Q: Which surface of the tail completion protein gp17, from Hyphomicrobiales, does this 67-residue minibinder cover?

Target: MRALSDALYARMAEDSALTALLGEWQGNPSIITFRPVPDDAERPIILASTTVSDVDRDITNARGRQVVRDIAIYGRADSQFDAVEIAAERVRALFHRRPLTVAGFRVIVVTATGPILAPTDPDETGRIITLTIRMDEQP

Starting binder: SLSDEELRERMKELYREYVRAEYENRGASPEEIMDEDEFLEFLEAAYRYIGGSEAFFEFMRRVIEKI

Predicted complex (target, then binder):
């Protein structure tokens, strides 16, 4: 869902404490909400394009949605372990029970769980934050 | 090794450096800058993952320099 991806990007990209931990891609923080992932994005990198689930949660007068999104942070295992760990904690703090503006929706609540260990190649380190977002479609 | 009080006071000094960097380098307004409590929570997370006071302050200074 494009509106949600834009909101995730904006929240993360505007936080200087987070972006100072990340690499860059084309003059911007290495925060990727689309596929394919650019080969030349510098680590540490955030991948925030994965929807785990997207289900209807209709109520009497509103078309509700519950969306679960993964935010994955990767870096080089030999030099970026701390940056990835700390970036993951910051991502959790940026979203957990905080307001989020998503165009076309009224966001009810955002919760964040993790960080948990991400599957990686041996030369990488990774963490995942999972967001659960409950929101109503606006007419 | 620093006492808990000395460590916390040094963390508050880092907060002042963070605020200065936001203002001077990014031109941030007060609403755009983490308050002290939020920033100290961020520092506690970083301290948890980085052993030793010297390494912690070196790492966080580098983070602030990139702002």

A: It covers two mostly helical stretches of the target. One includes Ser16, Ala17, Ala20 and Leu21. The other runs from Asp82 to Arg90, with hydrophobic Ile86 among charged neighbours and Arg98 on a nearby loop. The structures are computed, and every change in binding is a prediction, not a measurement.

Q: Binder Ala46, in helix 2, rests against target Ile86. What does A46M do?

A: It brings a large predicted loss, and the mutant cannot be placed reliably on the target. The helix probably lies too close to Ile86 to admit methionine.

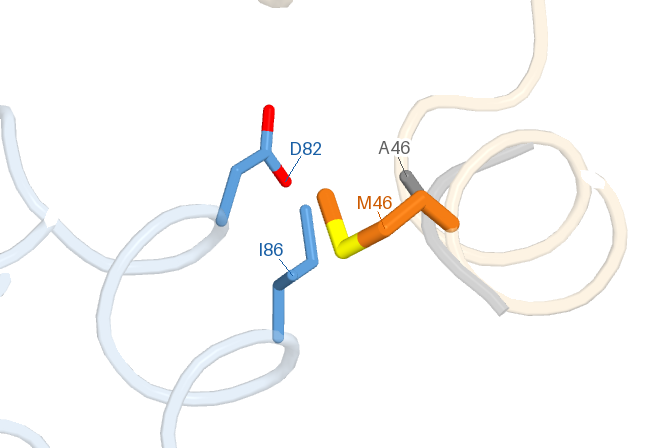
A46M overlaid on the earlier pose near target Asp82 and Ile86, with the old side chain gray, the new one orange and target residues blue. The close-ups each come from a single predicted structure, whose polar contacts are dashed; the text follows the consensus of the predictions, so the two can differ.

Q: Binder Lys66, in helix 3, touches target Ala20 and hydrogen-bonds to its backbone. What about K66R?

A: The mutant ranks about the same, so lysine stays. Arginine keeps those contacts and also bonds to the backbone of target Leu22, but an extra hydrogen bond need not bring a gain.

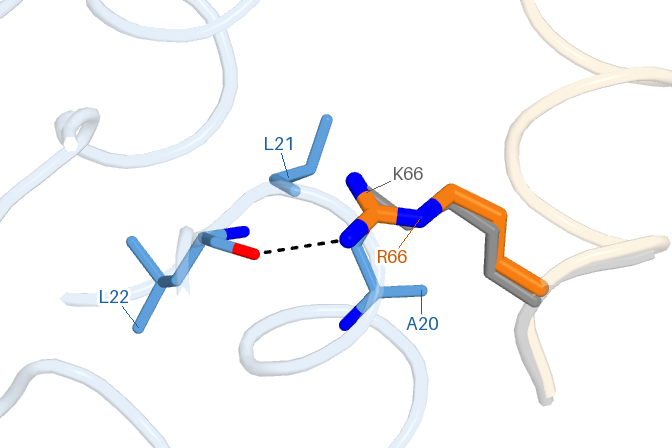
K66R beside target Ala20, Leu21 and Leu22.

Q: In the same helix, Val63 meets target Leu21. How does V63Y fare?

A: The modelled interface deteriorates sharply, leaving no dependable binding arrangement. A tyrosine ring is likely too bulky for the space valine fills.

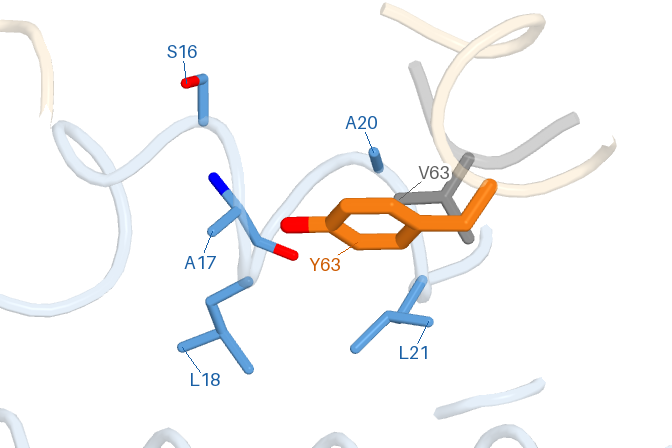
V63Y with target Ser16, Ala17, Leu18, Ala20 and Leu21.

Q: Binder Tyr49, in helix 2, lies against target Glu85 and Glu89, hydrogen-bonding to the latter. What if it changes along with the binder's contacts to Ile86 and Ala20, in A46V/Y49L/K66A?

A: That mutant ranks far worse, and its placement is uncertain. Crowding by valine or the loss of hydrogen bonds could be responsible, but the replacements cannot be judged separately.

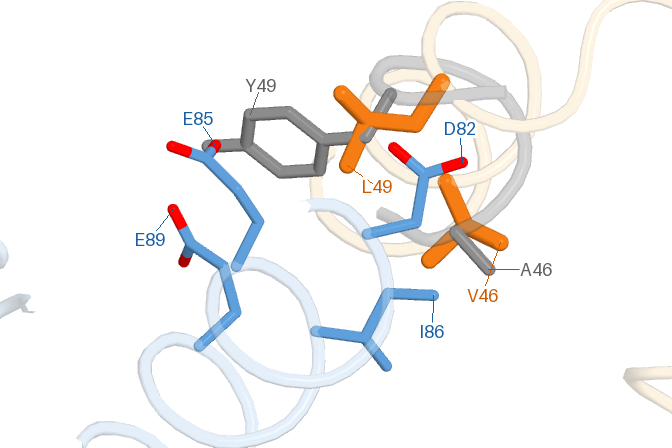
Y49L and A46V near target Asp82, Glu85, Ile86 and Glu89.

Q: Binder Glu38, in helix 2, forms salt bridges with target Arg90 and Arg98. What follows from E38N?

A: It is predicted to bind much more weakly, with no settled position on the target. Asparagine is shorter and neutral, so presumably cannot hold the arginines.

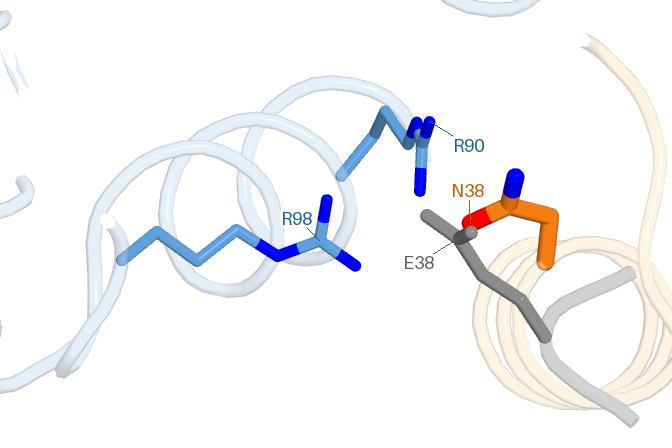
E38N overlaid on the earlier pose, with target Arg90 and Arg98.

Q: And A46E, at the binder alanine facing target Ile86?

A: This is a large predicted loss, and no convincing complex emerges. Glutamate would probably crowd Ile86 while bringing negative charge near target Asp82.

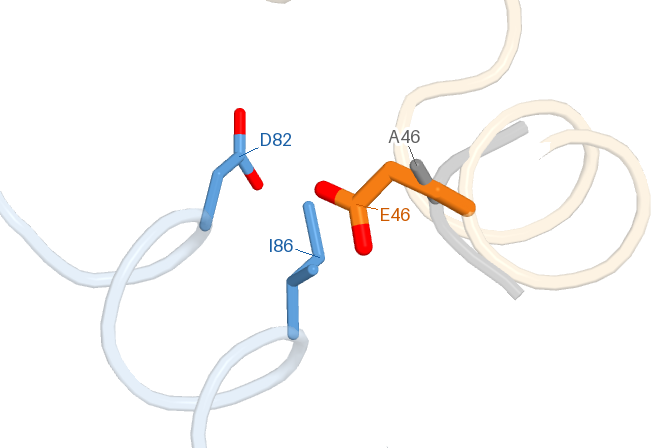
A46E overlaid on the earlier pose, with target Asp82 and Ile86.

Q: Binder Tyr18, in helix 1, just grazes target Ser16. What does Y18F do?

A: The modelled interface improves, and this mutant becomes the working design. Phenylalanine brushes target Ser16 and Ala17, too lightly to explain the gain. Removing the hydroxyl may suit a partly buried site.

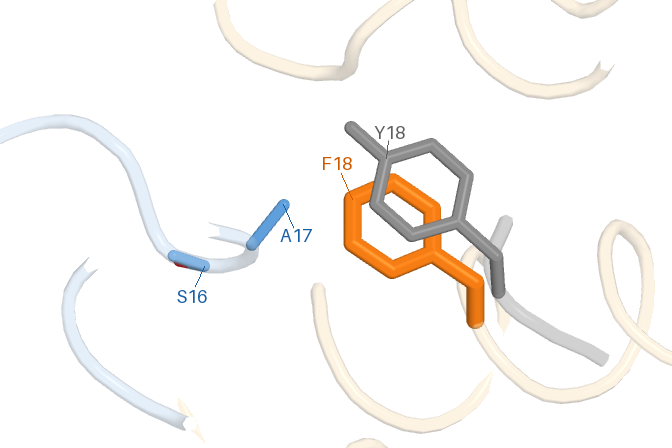
Y18F beside target Ser16 and Ala17.

Q: Binder Arg26 now hydrogen-bonds to target Ser16, Glu38 pairs with target Arg90, and Tyr49 meets target Glu85 and Glu89. How does R26H/E38I/Y49E compare?

A: It ranks far worse, with no trustworthy pose. It removes a salt bridge and puts an acid beside two target glutamates, either of which could hurt, as could the loss of Arg26.

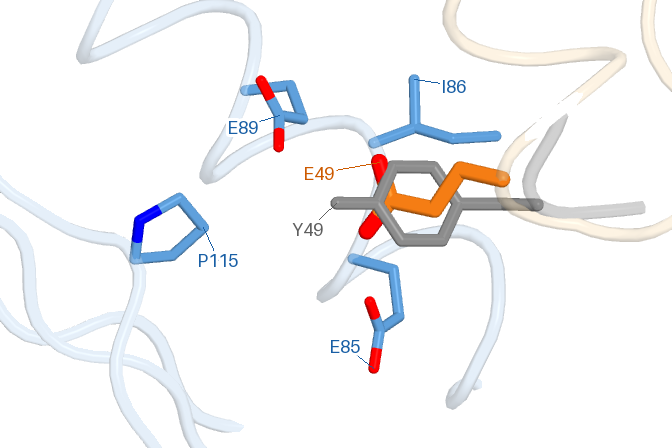
Y49E overlaid on the earlier pose, with target Glu85, Ile86, Glu89 and Pro115.

Q: What about E38Q alone, at the binder's salt bridge to target Arg90?

A: The predicted loss is large. Glutamine makes only a glancing contact with target Arg98. Since it nearly matches glutamate in size, the negative charge appears to be what matters.

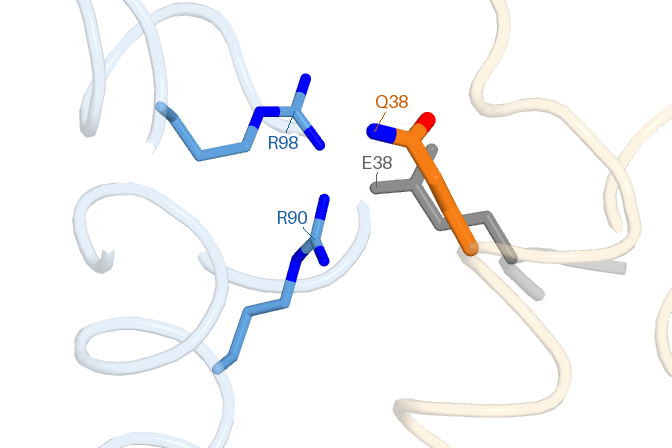
E38Q with target Arg90 and Arg98.

Q: Binder Tyr15, in helix 1, has no consistent contact with the target. What happens with Y15H?

A: The mutant is predicted to bind far more weakly, and its position becomes unclear. Interface contacts do not explain this; the tyrosine may support the binder's own fold.

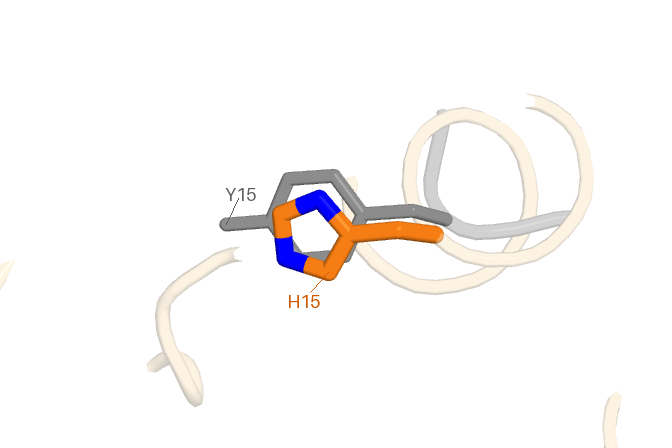
Y15H, with no target residue close enough to draw.

Q: Binder Tyr49 still meets target Glu85 and Glu89, Glu58 in helix 3 has no regular target partner, and Lys66 now bonds to the backbone of target Ala20 and Leu22. What does Y49I/E58A/K66R give?

A: A large predicted gain, and all three replacements join Y18F in the working design. Ile49 gives up target Glu89 and nestles against Glu85 and Ile86. Ala58 stays off the target, while Arg66 keeps the backbone bonds but no longer leans on Ala20. Hydrophobic contact with Ile86 is a plausible cause, especially as K66R alone was neutral earlier, but Y49I is not isolated.

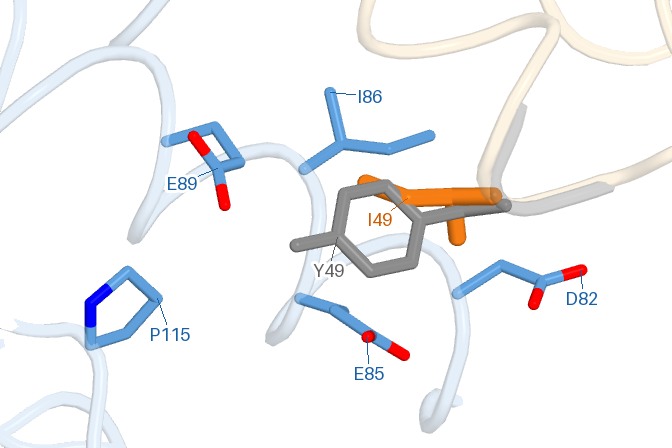
Y49I among target Asp82, Glu85, Ile86, Glu89 and Pro115.

Q: The binder's loop residue Met34 touches target Arg90, Ile50 in helix 2 touches target Asp82 and Ile86, and Val63 touches target Ala20 and Leu21. What of M34F/I50V/V63M?

A: The modelled interface deteriorates greatly. Phe34 meets target Ala17, Val50 hardly reaches its partners, and Met63 lies against target Ala17 and Leu21. Binder Glu38 loses its bridge to Arg90, and binder Phe42 leaves Ala17 and Leu21. New contacts, from binder Arg26 to the backbone of target Glu14 and from binder Phe39 to Ala17 and Arg90, suggest a shift into a poorer fit that cannot be pinned on one replacement.

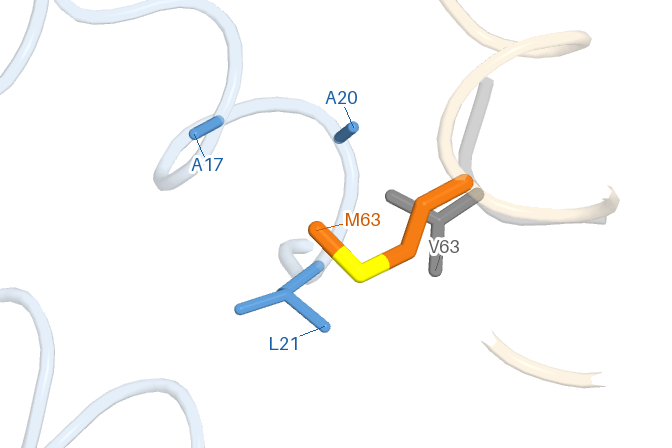
V63M with target Ala17, Ala20 and Leu21.

Q: Binder Phe57, in helix 3, makes no lasting target contact. Does F57L matter?

A: Predicted binding is essentially unchanged, so phenylalanine stays. Leucine is also off the interface, and may be hydrophobic enough to serve the same role.

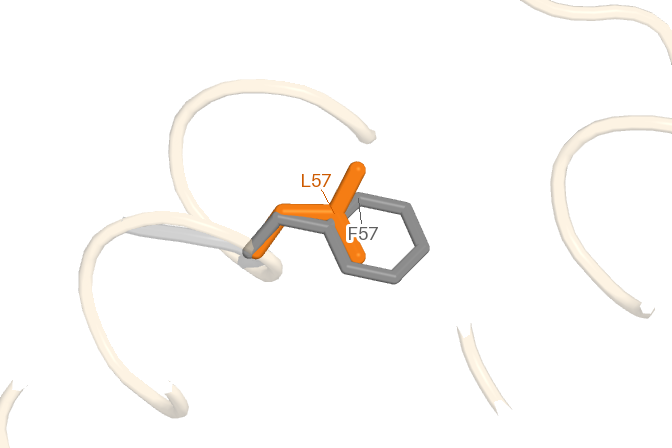
F57L, with no target residue near enough to show.

Q: And E17A, at a binder glutamate in helix 1 without a steady target partner?

A: It ranks level with the working design and is not kept. Alanine finds no partner either, and binder Val63 loses touch with target Ala20, apparently at little cost.

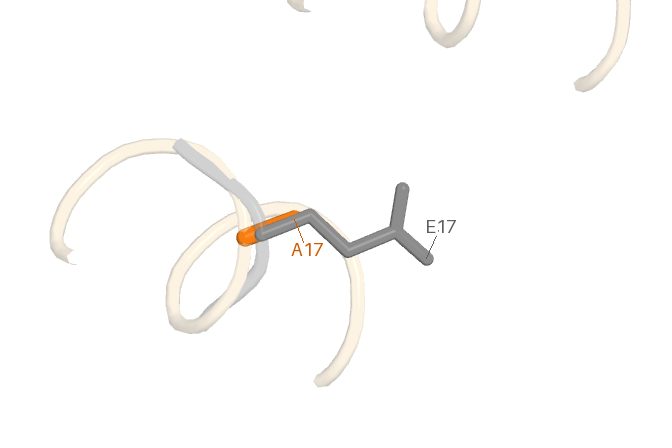
E17A, with no target residue in drawing range.

Q: Binder Asn25, also in helix 1, lacks a stable target contact too. How does N25H do?

A: There is neither a clear predicted gain nor a loss, and asparagine remains. Histidine does not engage the target, which probably explains the tolerance.

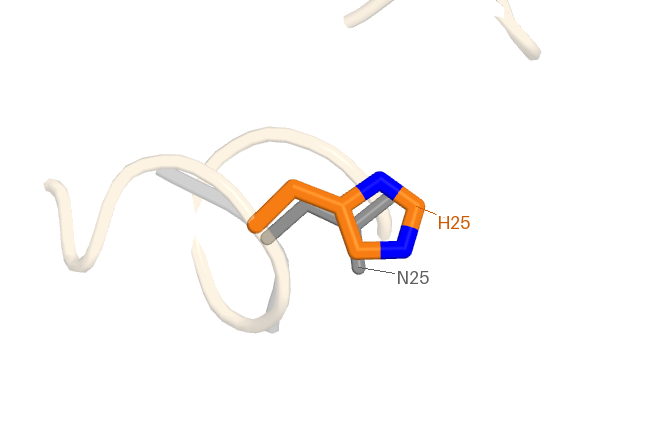
N25H, with no target residue close enough to appear.

Q: Binder Ile49 contacts target Glu85 and Ile86, Arg66 bonds to the backbone of target Ala20 and Leu22, and the terminal Ile67 touches target Ser16. What about I49V/R66Y/I67Y?

A: It is predicted to bind much more weakly, without a well-defined pose. Losing arginine's backbone bonds or fitting two rings at the chain end may be the difficulty.

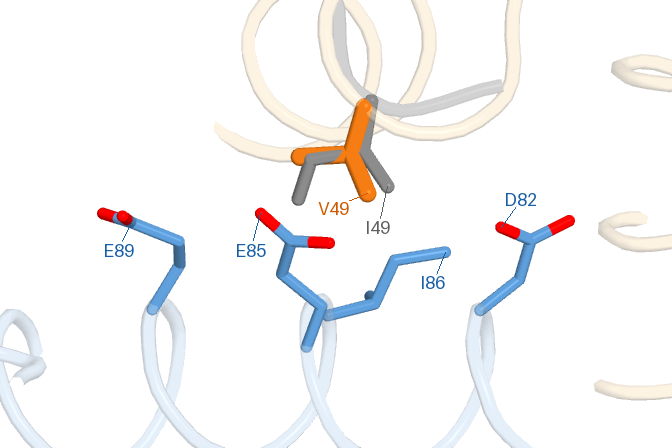
I49V overlaid on the earlier pose, with target Asp82, Glu85, Ile86 and Glu89.

Q: E22N/D37A/I49V changes that same Ile49, along with binder Glu22, which hydrogen-bonds from helix 1 to target Ser16, and binder Asp37, which sits off the interface in helix 2. How does it rank?

A: About the same, so the working design stands. Asn22 keeps the bond, Ala37 stays clear, Val49 touches target Asp82, Glu85 and Ile86, and binder Phe18 settles against target Ala17. Valine thus seems acceptable, which points toward the tyrosines in the previous mutant.

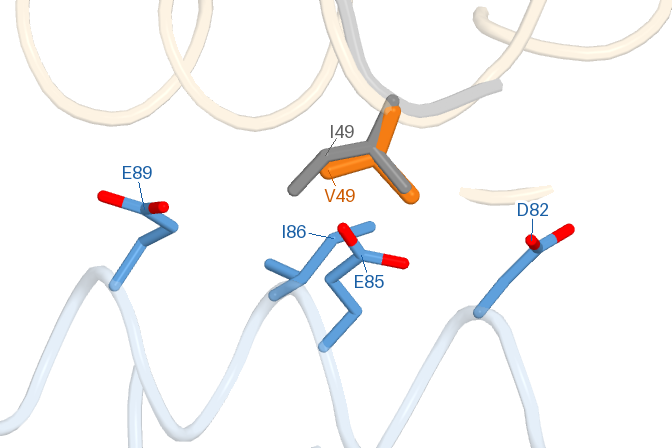
I49V with target Asp82, Glu85, Ile86 and Glu89.

Q: What does A46K do where the binder's alanine meets target Ile86?

A: It gives a large predicted loss and no reliable placement. Hydrophobic, acidic and basic replacements all fare badly here, so size is the likely problem.

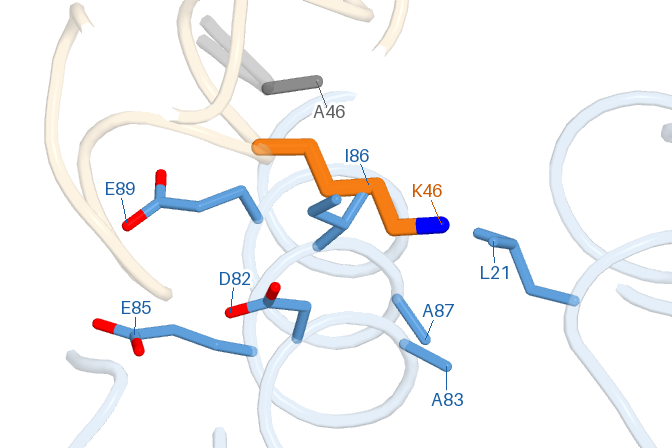
A46K overlaid on the earlier pose, near target Leu21, Asp82, Glu85, Ile86 and Glu89.

Q: Binder Phe59, in helix 3, contacts target Leu21, Asp82, Ala83 and Ile86. What if it changes together with the partners of target Arg90, Arg98 and Ser16, in E38R/F59L/I67Y?

A: The mutant ranks far worse, and how it would dock is unresolved. Arg38 probably repels the target arginines, and leucine may underfill the ring's space, though each replacement's share is unknown.

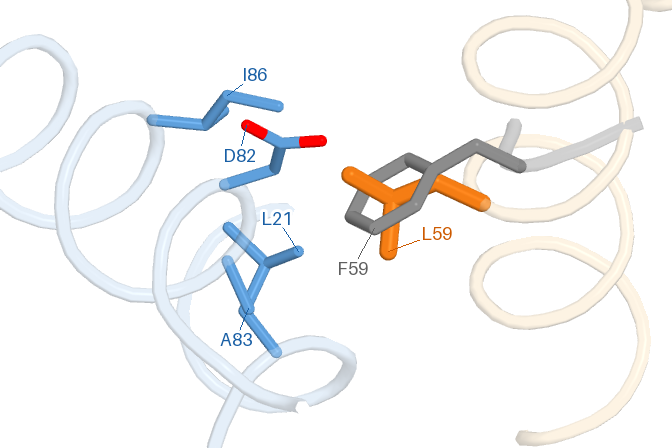
F59L with target Leu21, Asp82, Ala83 and Ile86.

Q: Which design is best overall?

A: The working design carrying Y18F/Y49I/E58A/K66R, which is predicted to bind far more tightly than the start.

Its sequence: SLSDEELRERMKELYREFVRAEYENRGASPEEIMDEDEFLEFLEAAYRIIGGSEAFFAFMRRVIERI

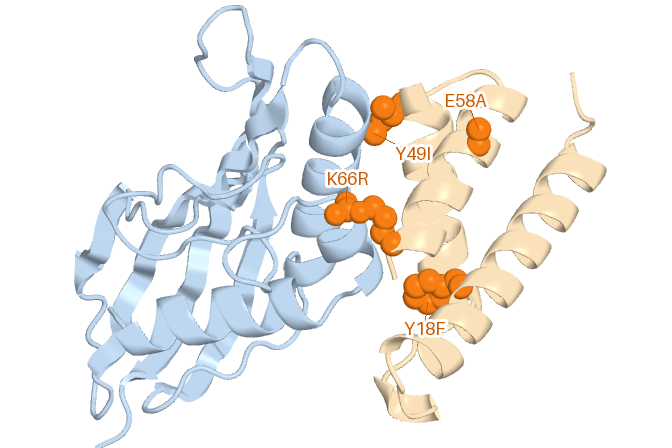
The final complex, with the target pale blue, the binder pale orange and side chains that differ from the start as orange spheres.

Q: What does this target want from a binder?

A: The predictions favor a close hydrophobic fit over target Leu21 and Ile86. Binder Phe42 and Phe59 span both, flanked by Ile50, a compact Val63 and a small Ala46. Isoleucine or valine appears to suit binder position 49.

Around that core, they favor a negative Glu38 facing target Arg90 and Arg98, arginine or lysine at 66 for the backbone of target Ala20 and Leu22, and a hydrogen-bonding side chain at 22 for target Ser16. Binder Met34 and Ile67 complete the rim, and phenylalanine is preferred to tyrosine at 18.

They disfavor enlarging binder Ala46, placing tyrosine at 63, removing the charge at 38 and probably ending the chain with two tyrosines. Binder positions 17, 25 and 57 tolerate the replacements tried, but Tyr15 is best kept despite lying off the interface.